# Nanobody design against a Moraxellaceae transcriptional regulator

Target, a transcriptional regulator from Moraxellaceae (possibly a single domain): MLEDAKTILCRRLKSTRKLRKMTLEALGVAIGLDESCASTRISRYENGIHAIEPNTAERLAQVLNVPLSYFYAPDDELAELNQIFYELNPEDQEKLLLFARTLKQTHPQ

Starting nanobody, numbered sequentially along the chain: EVQLVESGGGQVETGGSLRLSCQASGSTSSIILGAWFRQRPGKEREFVATIVVFNGVTTYGSSVKGRFTISRDNAKSTVYLQMNSLKPEDTAVYYCYAKVGGKSSWGQGTQVTVSS

Predicted complex (target, then binder):
Amino acid sequence: MLEDAKTILCRRLKSTRKLRKMTLEALGVAIGLDESCASTRISRYENGIHAIEPNTAERLAQVLNVPLSYFYAPDDELAELNQIFYELNPEDQEKLLLFARTLKQTHPQ
Amino acid sequence: EVQLVESGGGQVETGGSLRLSCQASGSTSSIILGAWFRQRPGKEREFVATIVVFNGVTTYGSSVKGRFTISRDNAKSTVYLQMNSLKPEDTAVYYCYAKVGGKSSWGQGTQVTVSS
Repeated sequence: MLEDAKTILCRRLKSTRKLRKMTLEALGVAIGLDESCASTRISRYENGIHAIEPNTAERLAQVLNVPLSYFYAPDDELAELNQIFYELNPEDQEKLLLFARTLKQTHPQ
Repeated sequence: EVQLVESGGGQVETGGSLRLSCQASGSTSSIILGAWFRQRPGKEREFVATIVVFNGVTTYGSSVKGRFTISRDNAKSTVYLQMNSLKPEDTAVYYCYAKVGGKSSWGQGTQVTVSS
């Protein structure tokens, strides 16, 4: 059963923030919000009360050190793959792509 | 208790440079997030810059981007703000903000005055 895109974004934003050990306030300050409103604004993003504009989502991804695609991948395995690729150096990124292409040709679906 | 001590403020001519420092003490925990805010005369406090320590990602307010640089020295538990090409509108009290371990702290502020 598929989660909708809003639910996926909110869940991954919250889990990634916690993984980086950042409070709501710290994340909001990190993206340039005043300390007085930082916690409330991030809380509303995580709970889906306020939509997250694309530029804001990009800033959140940068601060949390995930690719923007991580927030939007339709399933957790694809999100994990995006994060792994993002973290690899360019040589290993190329190797991963080559391997993936090999699997695609061996197991065409 | 975490204490933040700011230094490096003062008076400088338009076009000049200053370097602000913010040293955290009173905790063995490292800085997680460093930031600078400022309050110009008659204005609300505004965001200047942040640095996320674990990956070095920085964010700047639009009025200072390209002129100011935030950085850190983890060994000294210090966050810096290099301010170049200063303008009279940069005159403000500059406040350090830092997240150290689980606590957020503010410095007392340092005055920067840019004369024409």

All structures and binding outcomes here are computer predictions, not measurements.

## The base of CDR1

The first trial mutates the binder's glycine 34 to threonine. The glycine has no steady contact with the target. Predicted affinity exceeds that of the starting design, and the mutation is kept. Thr34 makes no steady contact either, but binder residues Ile32, Phe54 and Lys99 gain contacts with target Ala26, Leu64 and Glu25 respectively, while binder Thr50 loses a hydrogen bond to the target's Ala30 backbone. The effect seems indirect, perhaps a firmer base for the loop.

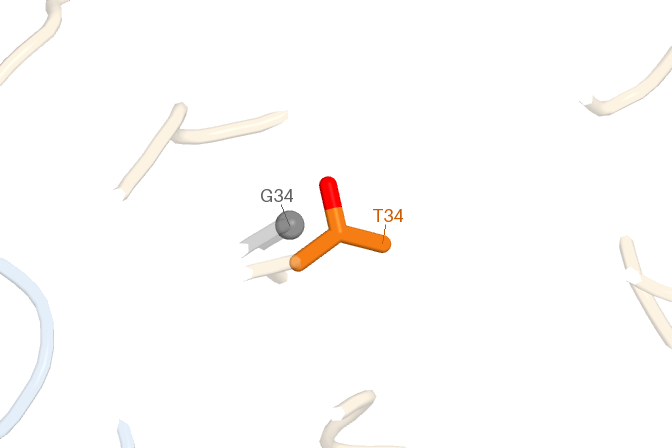
Glycine 34 to threonine, with the old residue in gray and the new in orange; target residues, blue in these close-ups, are too distant to appear. In every panel, a dashed line is a polar contact in that particular model; a bond that most other predictions lack is treated as absent in the text.

## CDR2 near target Arg20

The next trial changes binder phenylalanine 54 to aspartate, removing a ring that rests against target Arg20, Leu64 and Asn65. The prediction is that this greatly reduces binding. No reliable complex emerges, which suggests that a charge near Arg20 cannot replace the ring's nonpolar surface.

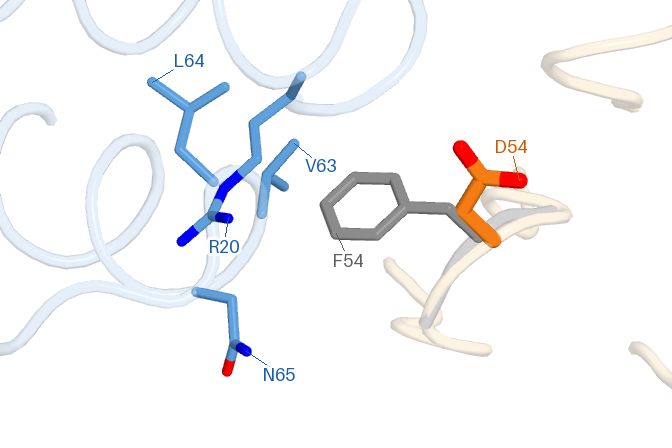
Phenylalanine 54 to aspartate, overlaid on the earlier pose beside target Arg20, Leu64 and Asn65.

Mutating phenylalanine 54 to glutamate puts a longer acid in place of the same ring. Modelled binding is far worse. The binder again has no dependable placement, so extra reach apparently does not rescue an acid.

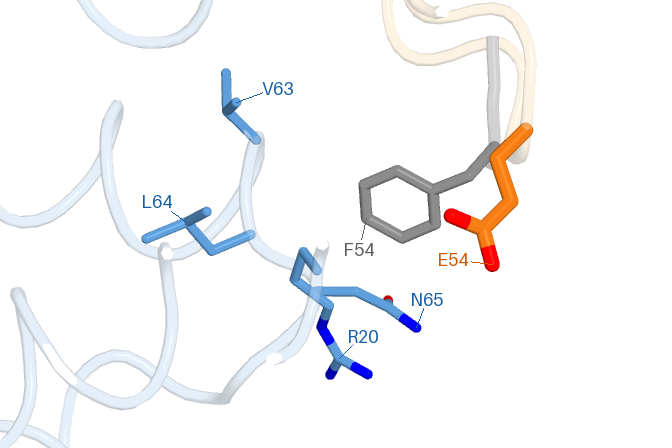
Phenylalanine 54 to glutamate, overlaid on the earlier pose beside target Arg20, Leu64 and Asn65.

Phenylalanine 54 to tyrosine keeps that ring and adds a hydroxyl. Predicted affinity falls far below that of the best design so far. Tyr54 hydrogen-bonds to target Arg20 and the backbone of Val63 and Leu64, but binder Thr58 and Thr59 lose their hydrogen bonds to target Arg59, and binder Val52 leaves target Met22. Accommodating the hydroxyl may pull the rest of CDR2 out of position.

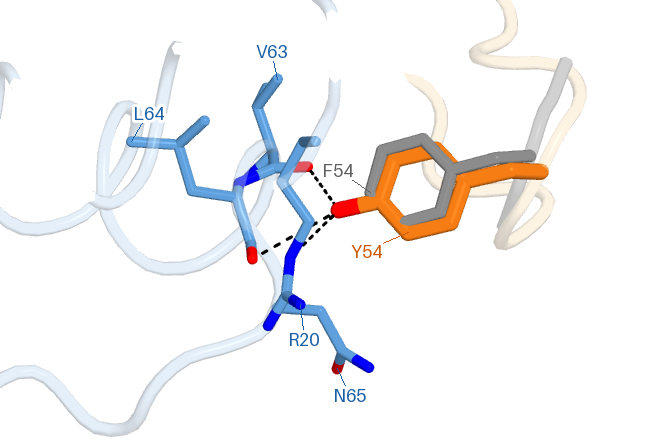
Phenylalanine 54 to tyrosine, with target Arg20, Val63, Leu64 and Asn65.

Phenylalanine 54 to isoleucine offers the same target patch a shorter, branched hydrocarbon. This is predicted to weaken binding sharply. The complex cannot be modelled with confidence, so nonpolar character alone seems insufficient; reach or shape probably matters too.

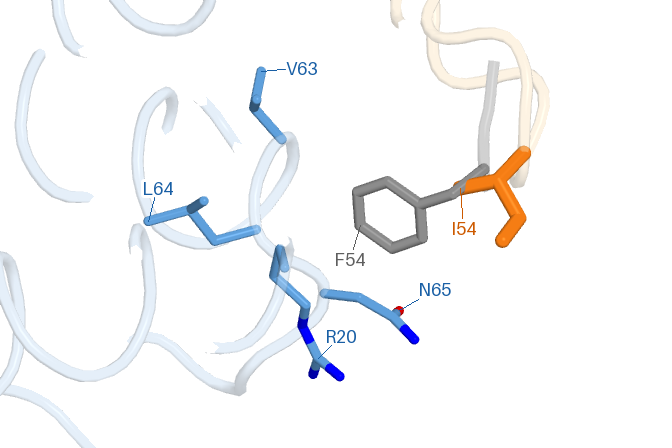
Phenylalanine 54 to isoleucine, overlaid on the earlier pose beside target Arg20, Leu64 and Asn65.

## The patch around target Val29 and Ala30

Binder Leu33 lies against Ala26, Val29 and Ala30 on a target helix. With leucine 33 mutated to phenylalanine, computed binding is far worse. No trustworthy pose results, possibly because a rigid ring fits poorly over these small side chains.

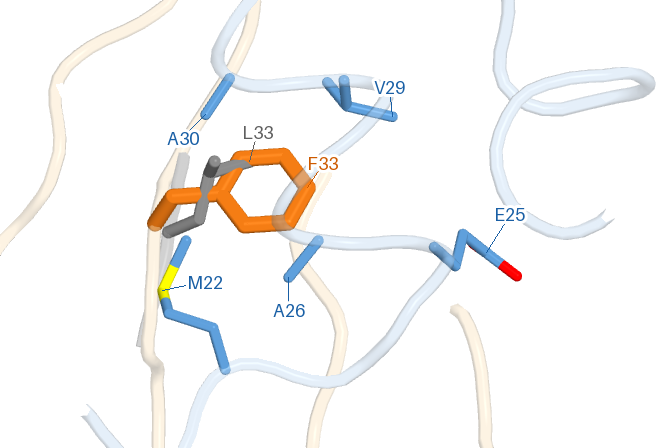
Leucine 33 to phenylalanine, overlaid on the earlier pose beside target Ala26, Val29 and Ala30.

In CDR2, threonine 50 to glutamine replaces a residue touching target Ala30. Expected affinity trails that of the best design so far by a wide margin. The binder's placement becomes uncertain; a long polar side chain may be hard to fit against this nonpolar spot.

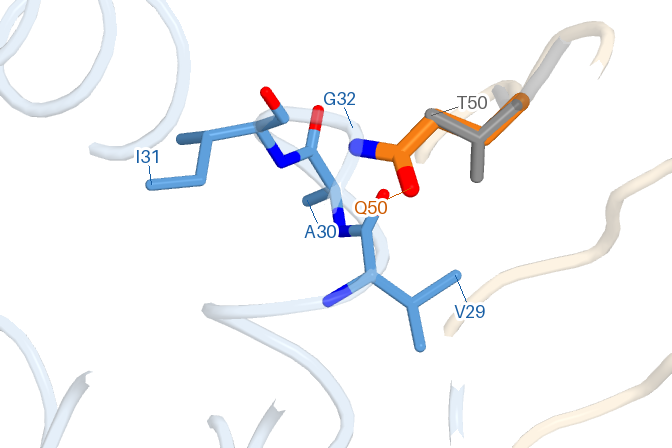
Threonine 50 to glutamine, overlaid on the earlier pose beside target Val29, Ala30 and Ile31.

## The tip of CDR3

The next trial mutates binder glycine 102 to aspartate, at a position with no steady target contact. The prediction is enhanced binding, and Asp102 joins Thr34 in the best design so far. The aspartate only grazes target Thr23. Binder Phe47 gains a backbone hydrogen bond to target Asp34, while binder Arg45 loses its salt bridge to that residue and binder Val52 leaves target Met22. These contacts do not clearly explain the gain.

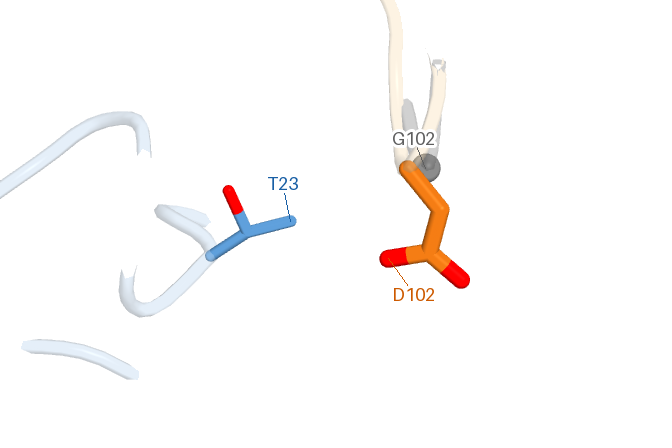
Glycine 102 to aspartate, with target Thr23.

## The CDR2 edge

Phenylalanine 54 to aspartate is tried again, now with Asp102 present, removing the ring from target Arg20, Leu64 and Asn65. Modelled binding is worse. A complex forms this time, but Asp54 holds no steady target contact, even with Arg20. Lost packing is the likely cost.

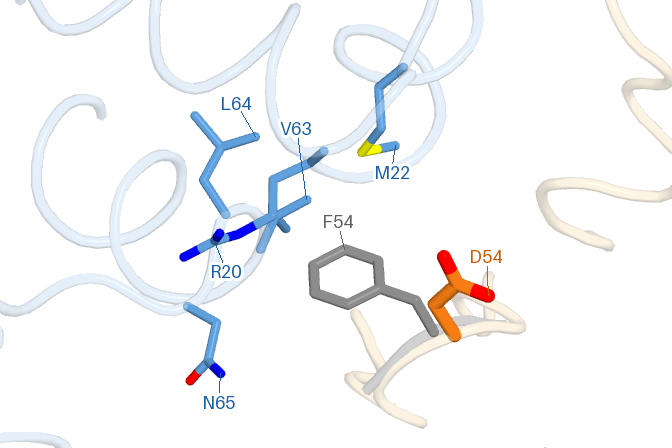
Phenylalanine 54 to aspartate, with target Arg20, Met22, Leu64 and Asn65.

Binder Val57 touches target Gln62 and Val63. With valine 57 mutated to asparagine, predicted affinity roughly equals that of the best design so far, which stays in place. Asn57 keeps the Val63 contact and trades Gln62 for a hydrogen bond to target Arg59, perhaps an even exchange.

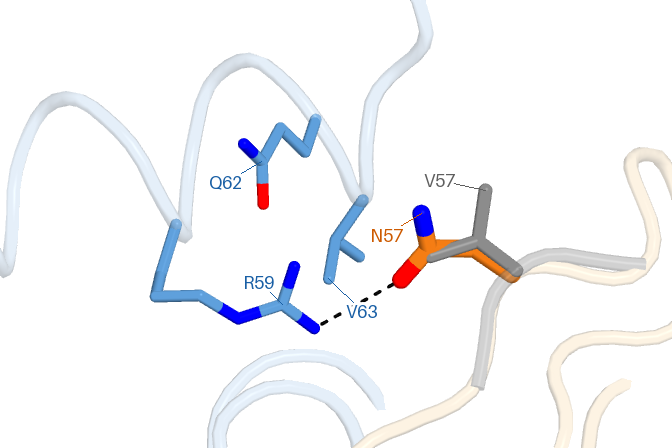
Valine 57 to asparagine, with target Arg59, Gln62 and Val63.

## CDR3 near target Thr23 and Glu25

Aspartate 102 to histidine replaces the binder residue that brushes target Thr23. The prediction is reduced binding. His102 sits more fully against Thr23, and the framework's link to target Asp34 reverts from the Phe47 hydrogen bond to the Arg45 salt bridge. Aspartate's advantage may lie in its charge or its effect on loop shape, since closer contact does not help.

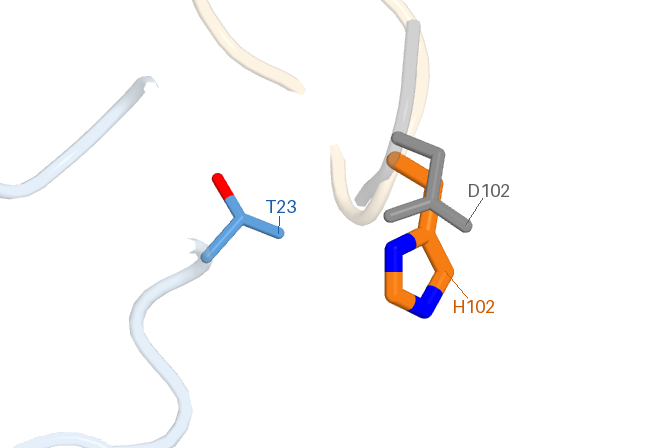
Aspartate 102 to histidine, with target Thr23.

Binder Ser104 makes only light contact with target Glu25. Under serine 104 to glycine, computed binding is worse. That contact disappears, as do binder Tyr97's contact with target Val29 and binder Phe47's hydrogen bond to target Asp34. Glycine may loosen the end of CDR3.

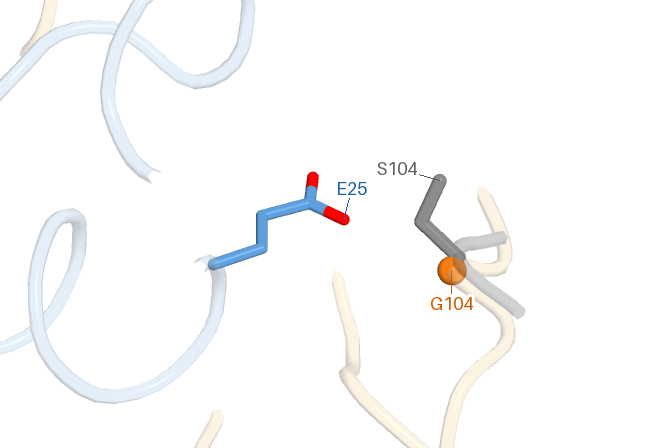
Serine 104 to glycine, with target Glu25.

Lysine 99 to valine removes a binder side chain that forms a salt bridge with target Glu25 and touches Ala26. Predicted affinity about matches that of the best design so far, and the mutation is not kept. Val99 retains only the Ala26 contact, suggesting that the salt bridge contributes little net benefit.

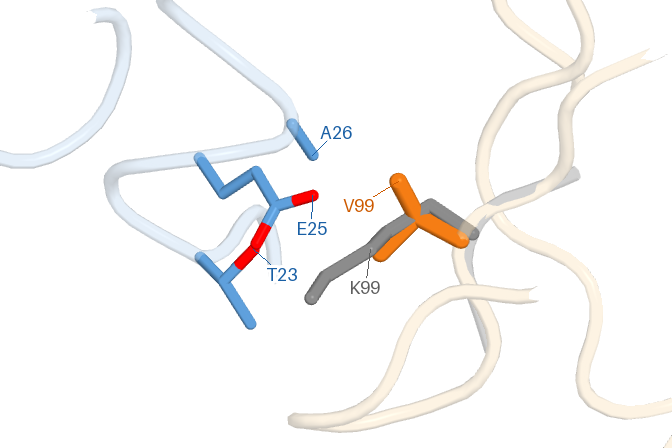
Lysine 99 to valine, with target Thr23, Glu25 and Ala26.

## Along the target helix from Glu25 to Ile31

Binder Thr50 now touches both Val29 and Ala30 of the target. Mutating threonine 50 to aspartate is predicted to reduce binding severely, and no credible complex is obtained. Burying a charge against nonpolar residues is probably costly. Like glutamine, aspartate also lacks threonine's methyl group.

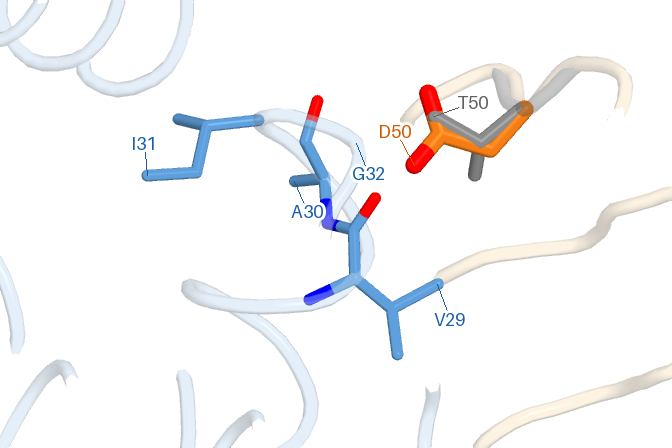
Threonine 50 to aspartate, overlaid on the earlier pose beside target Val29, Ala30 and Ile31.

Lysine 99 to glutamine puts a neutral amide in place of the binder's charged contact with target Glu25, next to Ala26. Modelled binding is better, and the mutation is carried forward. Gln99 hydrogen-bonds to target Thr23 and Glu25 while still touching Ala26. Binder Phe47 also reaches target Val29, and binder Asn55 bonds to the target's Gln62 backbone. An amide can both donate and accept hydrogen bonds, which may suit this spot better than lysine's charge or valine's hydrocarbon.

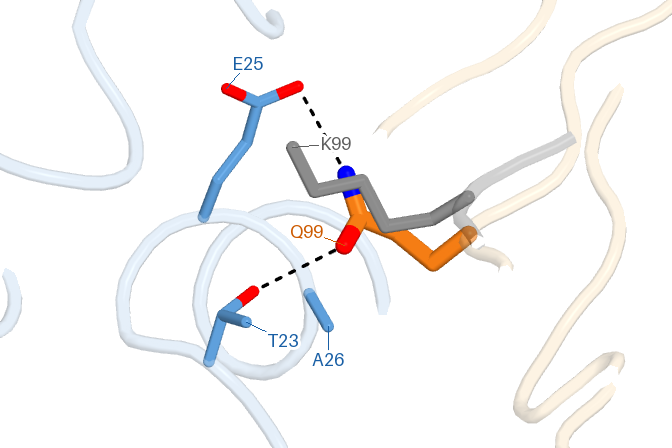
Lysine 99 to glutamine, with target Thr23, Glu25 and Ala26.

## Nonpolar contacts in CDR1 and CDR2

Phenylalanine 54 to methionine exchanges the binder's ring at target Arg20, Leu64 and Asn65 for a flexible chain. Expected affinity is about level with the best design so far, so Phe54 stays. Met54 keeps the Arg20 and Asn65 contacts, though the Leu64 contact goes, as do binder Asn55's hydrogen bond to target Val63 and binder Gln99's to target Thr23. Methionine probably supplies the nonpolar reach that isoleucine lacks, without tyrosine's hydroxyl.

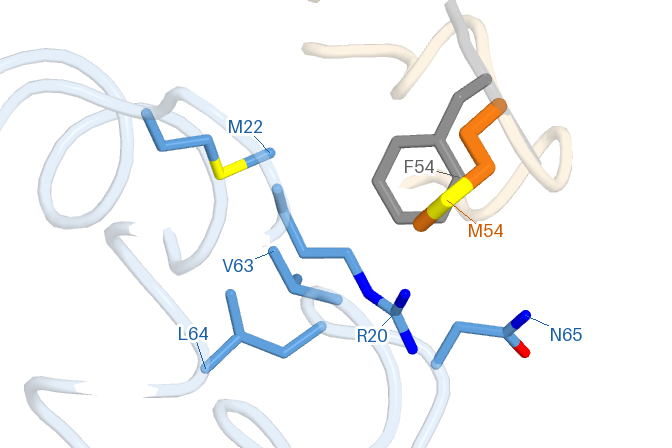
Phenylalanine 54 to methionine, with target Arg20, Met22, Leu64 and Asn65.

Leucine 33 to phenylalanine is retried with Asp102 and Gln99 present, again replacing the binder's contact with target Ala26, Val29 and Ala30. The prediction is much weaker binding. Phe33 touches Ala26 and Val29 but misses Ala30. Despite some new contacts elsewhere, binder Phe37 loses its packing against target Asp34, and binder Thr59 against target Arg59. The larger ring may push the surfaces out of register.

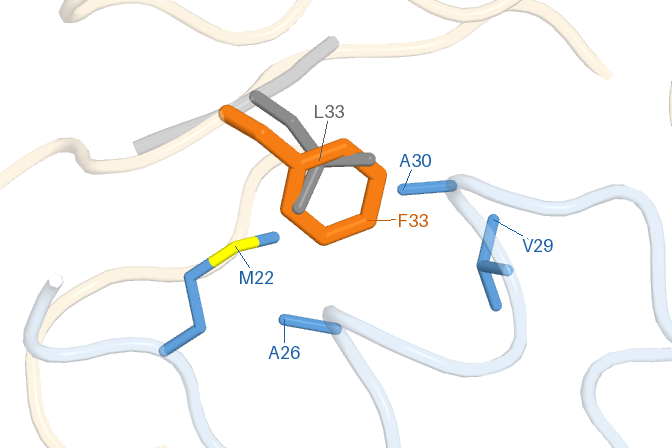
Leucine 33 to phenylalanine, with target Ala26, Val29 and Ala30.

Valine 57 to isoleucine enlarges the binder residue beside target Gln62 and Val63. Computed binding is essentially unaffected, and valine is retained. Ile57 touches only Val63, as asparagine also did among its contacts, and the position appears tolerant.

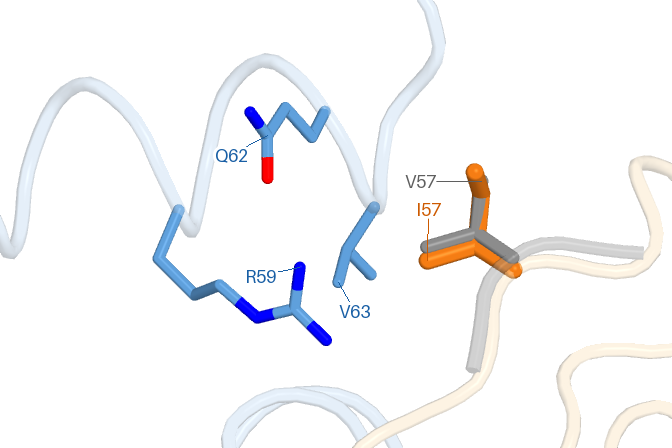
Valine 57 to isoleucine, with target Arg59, Gln62 and Val63.

## The resulting design

The best design overall carries glycine 34 to threonine, glycine 102 to aspartate and lysine 99 to glutamine. It is predicted to bind far better than the starting nanobody, with a confidently modelled interface.

Final sequence: EVQLVESGGGQVETGGSLRLSCQASGSTSSIILTAWFRQRPGKEREFVATIVVFNGVTTYGSSVKGRFTISRDNAKSTVYLQMNSLKPEDTAVYYCYAQVGDKSSWGQGTQVTVSS

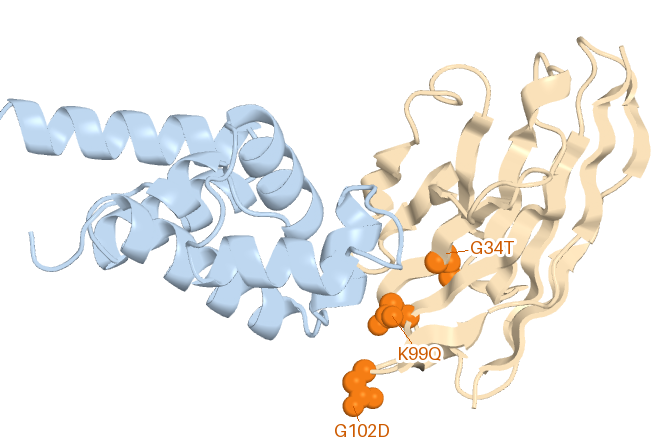
The final complex, with the target in pale blue, the binder in pale orange and the mutated side chains as orange spheres.

## What the target wants from a binder

The predictions favor a close nonpolar fit over target Ala26, Val29 and Ala30, with leucine at binder position 33 and threonine at 50. By target Arg20 and Asn65, binder position 54 prefers a long nonpolar side chain, either phenylalanine or methionine. Near target Thr23 and Glu25, glutamine is favored at 99, aspartate at 102 and serine at 104. Threonine is preferred to glycine at 34, apparently indirectly, while 57 accepts valine, isoleucine or asparagine.

Other modelled contacts remain untested by mutation: binder Phe37, Arg45, Phe47 and Trp106 around target Asp34 and Glu35, Thr58 and Thr59 at target Arg59, and Tyr97 at target Glu25.

The predictions argue most strongly against phenylalanine at 33, glutamine or aspartate at 50, and acids, tyrosine or isoleucine at 54. They also disfavor histidine at 102 and glycine at 104. New hydrogen bonds are not expected to help if they come at the cost of the surrounding fit.